The starting design was a helical minibinder that laid its first two helices and the following loop against its target, an MBL fold metallo-hydrolase from Aerococcus. All structures and binding outcomes here were computed, and none was measured.

Target: MLKVSRVVTEVLEANTYLVYNEQNKEALIIDPGSSAGRIRSEIQKLQLKPLAVLITHGHCDHIGALDDIRQYYQIPGYINQAEAPWLSDPMYNMSPFIGLGHLTFQAADSYYQDDQEQSIGSIGFIPIHTPGHTQGSTCLFFNNSDQPFMMTGDTLFKGTIGRTDFPGGDTQAIMQSIPRKMFTLPDQTLVYPGHYGSSTIAEEKLTNPFFN

Starting binder: MSKEERRRLLEEMYRLAEKYGKDPRIRKALAEVMLEPVYSDEEYRRLVRDLERVVREYERENR

The two are predicted to dock like this:
């Protein structure tokens, strides 16, 4: 059974998620945005065994601790191939616009295979390419037998959607990605967004003002 | 807020980040404007006013 722990990080209060197998403690780290010490402390508290970092998109508040975490645990990082150049380009990762300077990050170690189930250790997931907030924005769907859930990054939030006015944003793309690729998932699927609190696909279909 | 107004805001944020980006309060204010949700011009304008207030307070304190 997969469990999720949320670590709210200091840069933009972005959500880092730890997805782990409760029985063997194998874990994936989703969007290590900042606060590497907090992330490591939660991993230690839960006695997790991190296997990889998975990135939903390349904005600086979701990747800021990427190099620290990869080096500390000696684990690979995964990203959508369409997003890969953003790690090393400060104008796309947006670090200069919030006063972080011109930050660059080491390249990802692997790329997602869109729409195909992948496994890392005992943890299976499906990366779903959802362009709109960024060109390579990717949601991560976990078909957990008791409760499916999805890491939605900054594509779908509780009650709103990702903005599309930054470089690489596309309003038509996000308005197609969400109903075609996310609202077609099981209604009870939990939405774990890159910011704010959680919801469900059912709630967003019914109440999200951008689709109602 | 028009796309042109948002573009001008982004340029102003870059300028403020270059000038004052070492101050943690200004950095936080810039970051909060960057996270604007796509639903309300009033909320966006409120965040801009808060950014301007934080900058003015910093300037007064560092006179």
């Amino acid at each position: 059974m997969l469990k999720v722990s949320r670590v709210v990080t200091e840069v933009l209060e972005a959500n880092t998620y730890l997805v782990y197998n409760e029985q063997n403690k194998e874990a994936l780290i989703i969007d290590p945005g900042s606060s590497a010490g907090r992330i490591r402390s939660e991993i230690q508290k839960l006695q997790l065994k991190p296997l990889a970092v998975l990135i939903t998109h390349g904005h600086c508040d979701h990747i800021g601790a990427l190099d620290d975490i990869r080096q500390y645990y000696q684990i690979p990082g995964y990203i959508n191939q369409a997003e890969a150049p953003w790690l090393s380009d400060p104008m796309y990762n947006m670090s200069p616009f919030i006063g972080l300077g011109h930050l660059t990050f080491q390249a990802a170690d692997s790329y997602y295979q869109d729409d195909q189930e992948q496994s890392i250790g005992s943890i299976g997931f499906i990366p779903i390419h959802t362009p709109g907030h960024t060109q390579g924005s990717t949601c991560l769907f976990f078909n957990n037998s008791d409760q499916p859930f999805m890491m939605t990054g900054d594509t779908l939030f509780k009650g709103t959607i990702g903005r599309t006015d930054f470089p690489g944003g596309d309003t038509q793309a996000i308005m197609q990605s969400i109903p075609r690729k996310m609202f077609t998932l099981p209604d009870q699927t939990l939405v774990y967004p890159g910011h704010y609190g959680s919801s469900t696909i059912a709630e967003e279909k019914l109440t999200n003002p951008f689709f109602n | 807020m028009s796309k042109e107004e948002r573009r001008r805001l982004l340029e102003e944020m870059y300028r403020l980040a270059e000038k004052y980006g070492k101050d943690p309060r200004i950095r936080k204010a810039l970051a909060e404007v960057m996270l604007e949700p796509v639903y309300s011009d009033e909320e966006y304008r409120r965040l801009v006013r808060d950014l301007e207030r934080v900058v003015r307070e910093y300037e007064r304190e560092n006179r």

The binder had 63 residues, so higher numbers always denote the target, and lower ones denote the binder unless stated otherwise. Leu10, Tyr14, Leu30 and Met34 covered a hydrophobic patch around Phe97, Ile98 and Phe166. Arg6 formed a salt bridge with Asp165, and the second helix's backbone hydrogen-bonded to Arg163. Each step was compared with the baseline, the best design so far.

The first step combined A17G and M34V. Ala17 had rested on Phe97, and Met34 on Met94, Phe97, Ile98 and Phe166. The pair was predicted to be beneficial and became the baseline. Val34 retained Ile98 and Phe166, Gly17 grazed Pro96 and Gly99, and Glu18 gained a hydrogen bond to His102. Smaller residues may have let the helices settle closer.

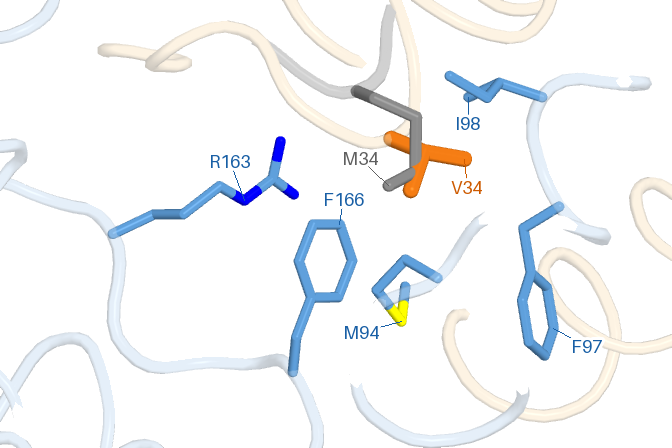
M34V beside Met94, Phe97, Ile98, Arg163 and Phe166, with the old side chain gray, the new one orange and target residues blue. These views use one predicted model apiece and draw its polar contacts as dashes; the discussion ignores those that don't recur across predictions.

Next came M13H, G17Q and A31S. Met13 and Gly17 had skimmed the Phe97 region, while Ala31 lay against the target's Leu12 and Ile98. The variant scored far below the baseline and was dropped. It could not be placed reliably, so no contacts explained the loss, though polar groups may have suited this greasy surface poorly.

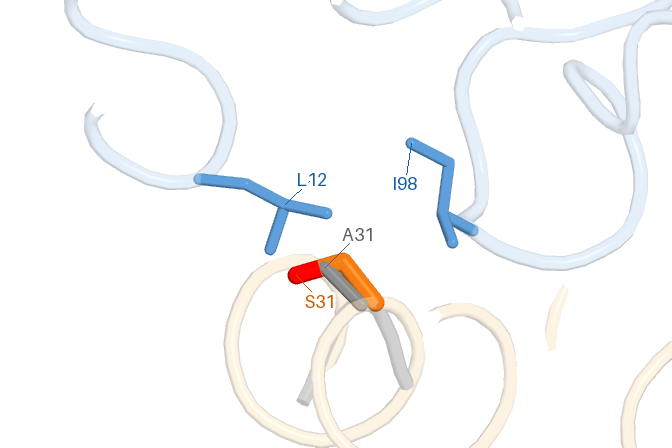
A31S near target Leu12 and Ile98, with the variant laid onto the earlier pose.

M13R and G17A revisited the light contacts with Pro96, Phe97 and Gly99. Predicted affinity fell sharply, and the baseline stood. No dependable pose emerged. Since the starting design had accommodated Ala17, a charge beside Phe97 was the likelier cause.

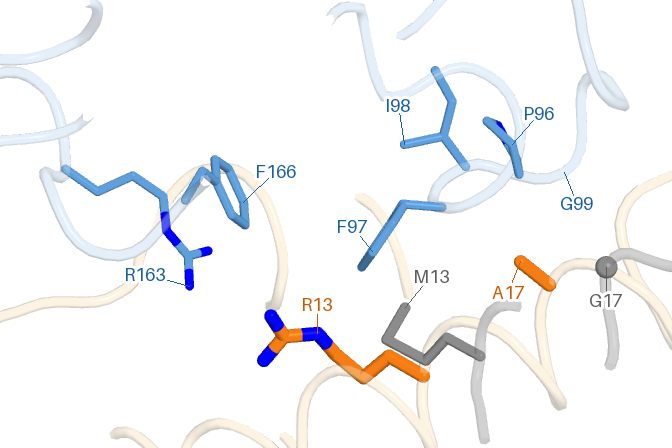
G17A and M13R near Pro96, Phe97, Ile98 and Gly99.

L10F, V33L and L35I followed. Leu10 had touched Phe97 and Phe166, Val33's backbone had bonded to Arg163, and Leu35 had met the target's Leu12. This was a poorer predicted binder and was not kept. Leu33 preserved the bond, but Phe10 left Phe97, Ile35 moved to His195 and Tyr196, and Tyr14 lost His102. Shape apparently mattered even among hydrophobic residues.

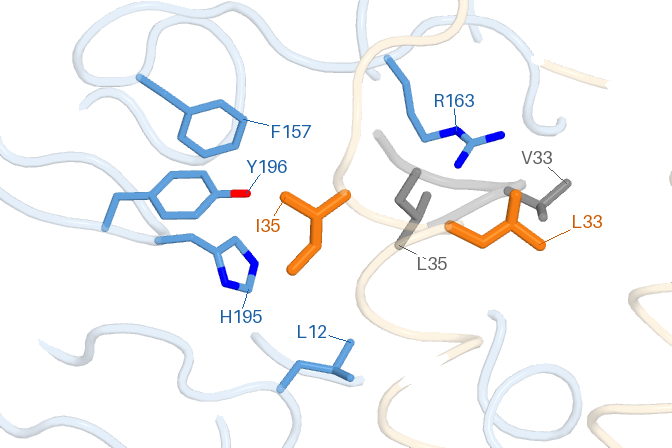
L35I and V33L near target Leu12, Arg163, His195 and Tyr196, with the old binder laid onto the new pose.

M13Y and A31M enlarged one residue bordering Phe97 and another against the target's Leu12 and Ile98. Together they were predicted to be strongly deleterious and were discarded. Crowding was plausible, but the modelled complex was too uncertain to show it.

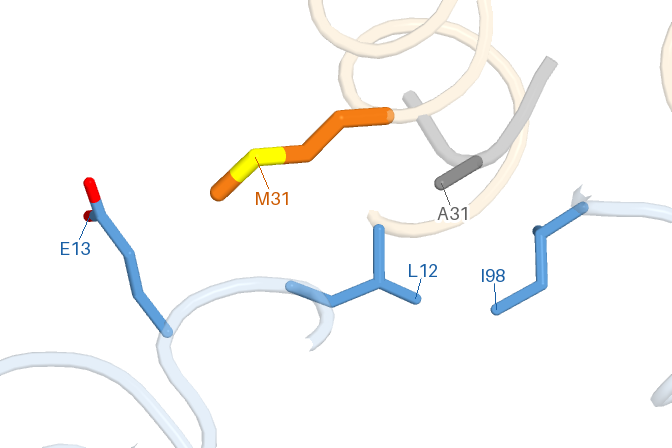
A31M beside target Leu12, Glu13 and Ile98.

The next step paired L30M with E36G. Leu30 had leaned on Ile98, and Glu36's backbone had bonded to Arg163. Predicted affinity rose, and both edits were carried forward. Met30 reached Gly99 as well as Ile98, and Gly36 kept the bond, although Glu18 and Arg27 lost their hydrogen bonds to the target. A pliable methionine, a freer loop, or both may have eased the fit.

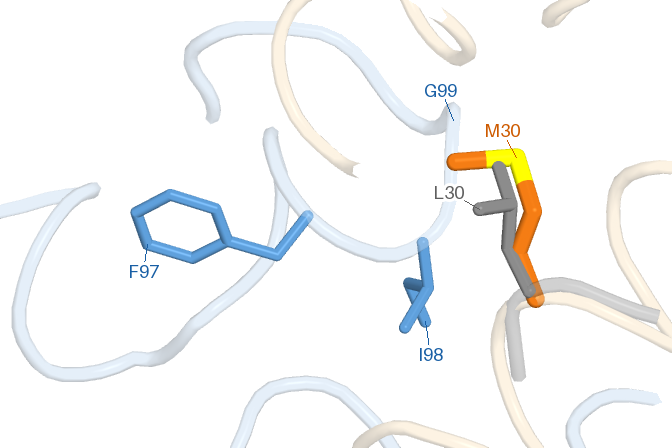
L30M beside Phe97, Ile98 and Gly99.

R27Y and V34L replaced the arginine lying on Gly99 and the valine nestled among Phe97, Ile98 and Phe166. The variant was predicted to bind much more weakly, leaving the baseline unchanged. Without a trustworthy pose, the cause remained open.

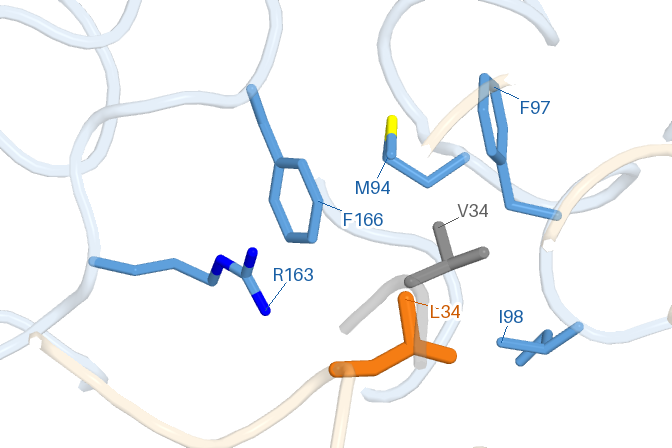
V34L among Met94, Phe97, Ile98, Arg163 and Phe166.

Y14E, Y39P and V54A came together. Tyr14 had spanned Met91, Pro96, Phe97 and His102, Tyr39 had touched Phe210, and Val54, in the third helix, had no lasting target contact. The set was predicted to be roughly neutral and was not adopted. Glu14 lost Met91 but held the rest, including a hydrogen bond to His102, while Pro39 only brushed Arg163. Neither ring seemed essential, though a new contact between Met1 and Phe166 may have compensated.

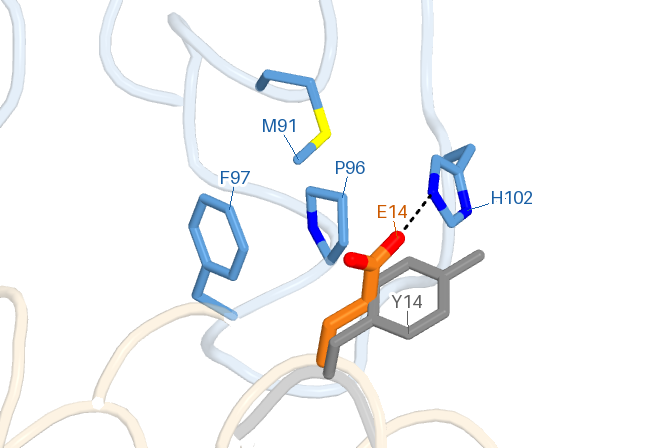
Y14E beside Met91, Pro96, Phe97 and His102.

R6G, M30R and V34I altered the salt-bridge partner of Asp165 and two residues covering Ile98. The result scored below the baseline and was set aside. Gly6 made little contact, although Lys3 reached Asp165 and Gly169. Arg30 hydrogen-bonded to Phe97's backbone, and neither it nor Ile34 covered Ile98, which may have been the cost.

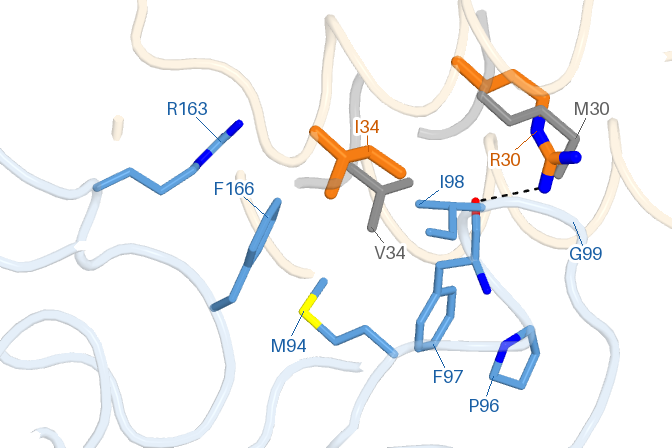
V34I and M30R near Phe97, Ile98, Gly99 and Phe166.

Two loop edits, G21L and Y39F, changed a glycine just within reach of Gly99 and the tyrosine on Phe210. Predicted affinity dropped steeply, so neither was kept. No reliable placement was found, leaving no contacts to interpret, but the loop may have needed glycine's backbone freedom.

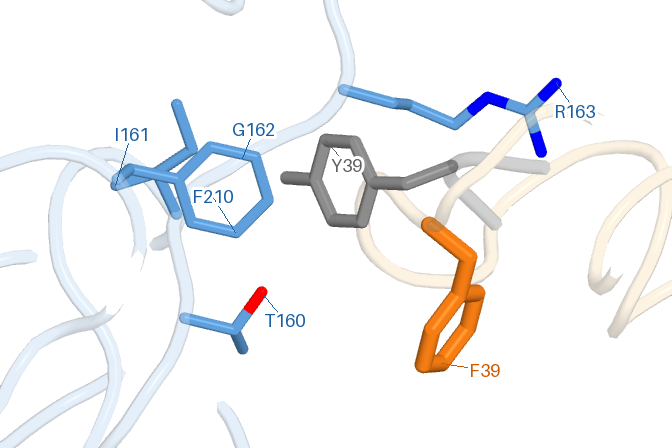
Y39F near Ile161, Arg163 and Phe210.

M13F and V33W introduced aromatic rings where Met13 had rested on Phe97 and Val33's backbone had bonded to Arg163. The pair was predicted to be deleterious and was dropped. Trp33 kept the bond and added Phe166, but Phe13 only grazed Pro96 and Phe97. Looser packing there may have outweighed the gain.

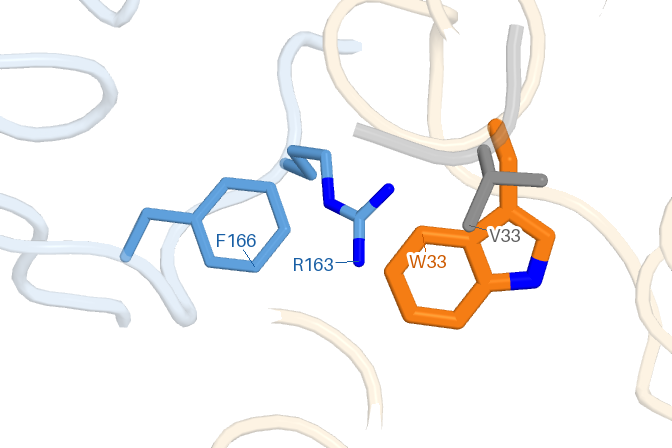
V33W beside Arg163 and Phe166.

Then came A31M, P37F and Y39N. Ala31 had contacted the target's Leu12 and Ile98, Pro37 had lain on Tyr196, and Tyr39 on Phe210. This was a far poorer predicted binder, and the baseline held. Met31 retained only the target's Leu12, Phe37 made glancing contacts, and Asn39 made no steady ones. Leu35 also left Met94 and Ile98, suggesting that the helix end and loop had been unseated.

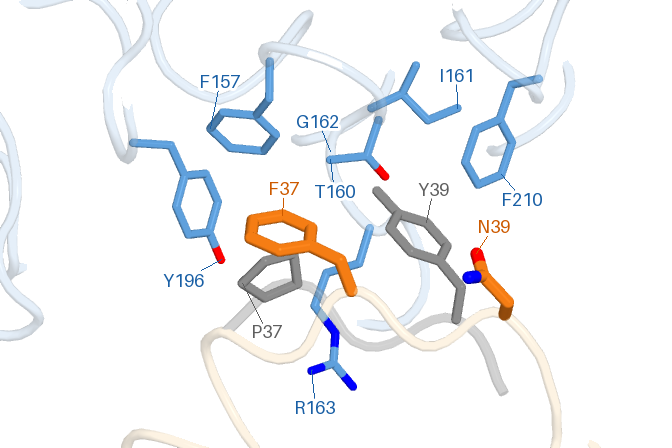
P37F and Y39N near Thr160, Arg163, Tyr196 and Phe210.

L10V, V34R and Y39F changed two residues on Phe97 and Phe166, plus the contact with Phe210. The variant scored well below the baseline and was discarded. Val10 kept its partners, while Phe39 left Phe210. Arg34 stayed on the patch, gaining a hydrogen bond to the target's His59 and a salt bridge to its Asp61. These perhaps failed to repay the cost of stripping water from a charged group.

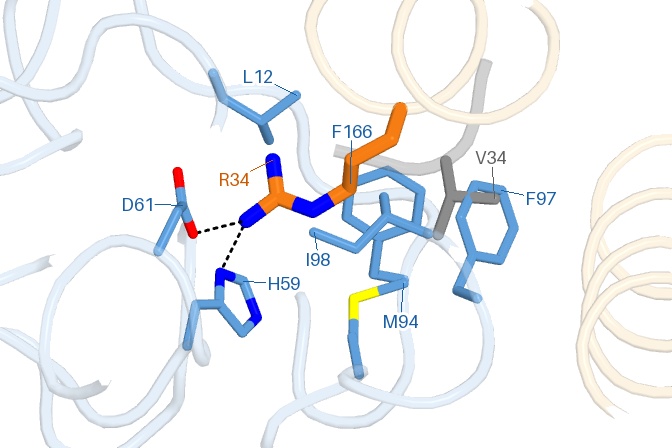
V34R among target His59, Asp61, Phe97, Ile98 and Phe166.

R27L and L35F were tried next. Arg27 had lain on Gly99, and Leu35 had filled a pocket of target residues Leu12, His59, Asp61, Met94 and Ile98. Binding was predicted to be much weaker, and the edits were left behind. Leu27 still met Gly99, and Phe35 merely traded the target's Asp61 for its Cys60. Such similar contacts did not explain so large a loss.

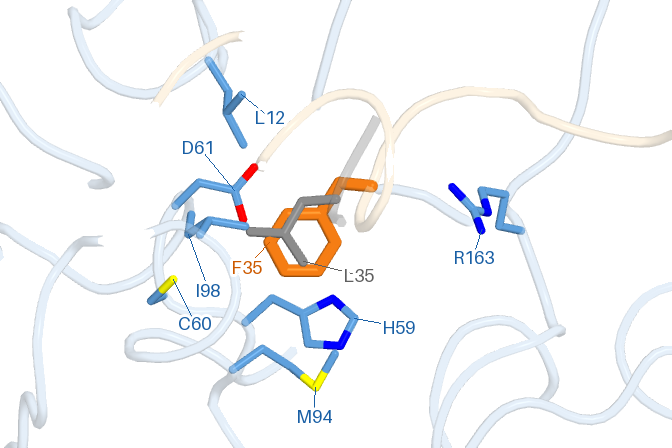
L35F among target Leu12, His59, Cys60, Asp61, Met94 and Ile98.

L9I and M30W edited the leucine on Phe166 and the methionine on Ile98 and Gly99. Predicted affinity fell a long way, and the baseline remained. The binder adopted a different pose, with Ile9 disengaged and Trp30 on the target's Leu12. The indole may have been too bulky for methionine's place.

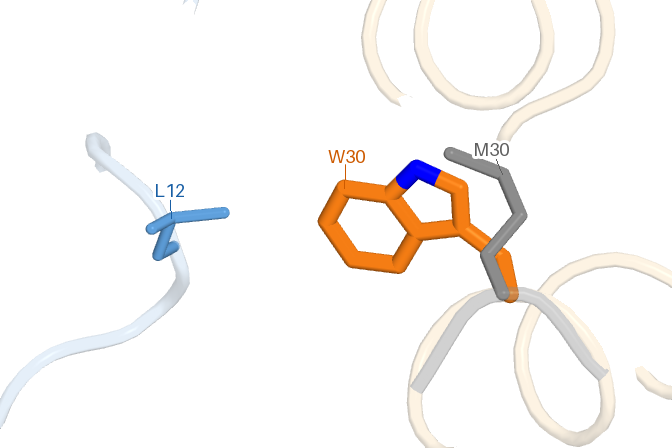
M30W beside target Leu12, with the old binder laid onto the new pose.

L9I returned with L35S, changing the same Phe166 contact and the pocket-filling leucine. The combination was predicted to be strongly deleterious and was not retained. Ile9 again lost contact, while Ser35 bonded to Arg163 through its backbone but touched only the target's Leu12 in the pocket. Serine probably left that space underfilled, although L9I could have shared the blame.

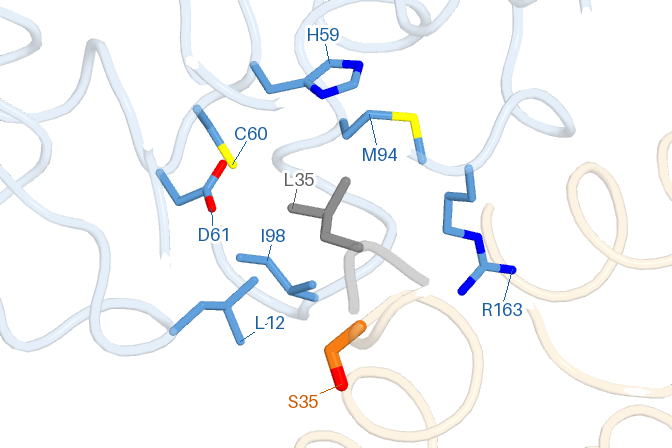
L35S among target Leu12, His59, Asp61, Met94, Ile98 and Arg163.

Another step combined R6G, V33I and V38K. Arg6 had paired with Asp165, Val33's backbone had bonded to Arg163, and Val38 had leaned on that same arginine. The variant was predicted to bind far more tightly and became the baseline. Lys38 formed a backbone-to-backbone hydrogen bond with Ile161 and lay against Ile161, Arg163 and Phe210, while Pro37 gained Phe157. Ile33 kept its bond, and Lys3 again reached Asp165 and Gly169 as Gly6 withdrew. Lysine's long aliphatic stem may have helped seat the loop, though no edit was tested alone.

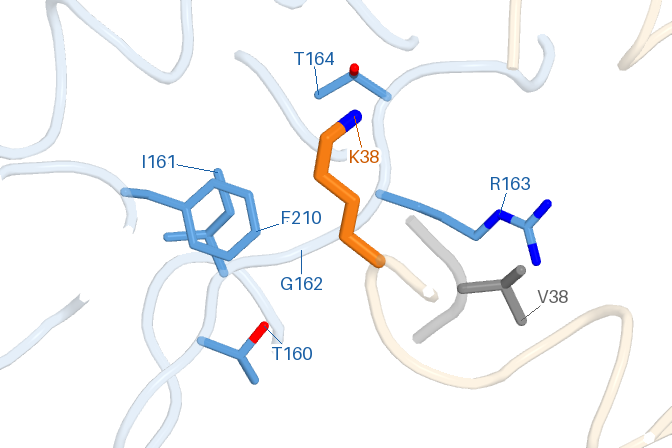
V38K beside Thr160, Ile161, Arg163 and Phe210.

That design was the best overall and scored far above the start, with a confidently predicted interface. It carried R6G, A17G, L30M, V33I, M34V, E36G and V38K.

Final binder: MSKEEGRRLLEEMYRLGEKYGKDPRIRKAMAEIVLGPKYSDEEYRRLVRDLERVVREYERENR

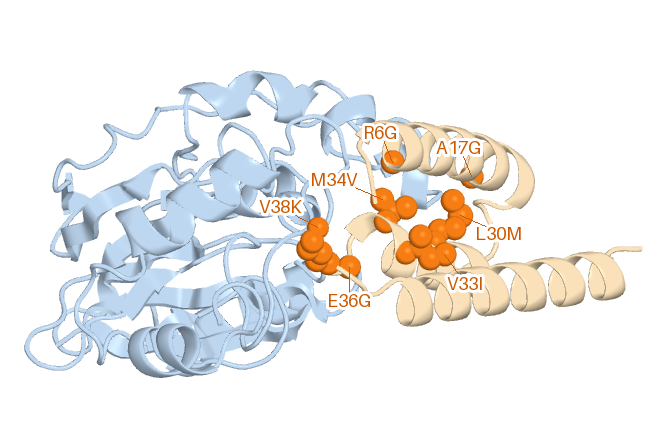
The final complex, with the target pale blue, the binder pale orange and side chains that differ from the start as orange spheres.

For this target, the predictions favored moderately sized hydrophobic side chains over Phe97, Ile98 and Phe166: Leu9, Leu10, Met13, Met30 and Val34, with little bulk at positions 17 and 31 and Leu35 in the neighboring pocket. Position 14 accepted tyrosine or glutamate, each hydrogen-bonding to His102. The predictions also favored backbone hydrogen bonds to Arg163 and Ile161, with a Gly36, Pro37 and Lys38 loop lying along Phe157, Tyr196 and Phe210, whereas the salt bridge to Asp165 appeared dispensable. Because edits always came in groups, the things to avoid remained inferences: arginine on the hydrophobic patch, aromatic rings at positions 10, 13, 30, 35 or 37, and changes that drew Leu35 out of its pocket.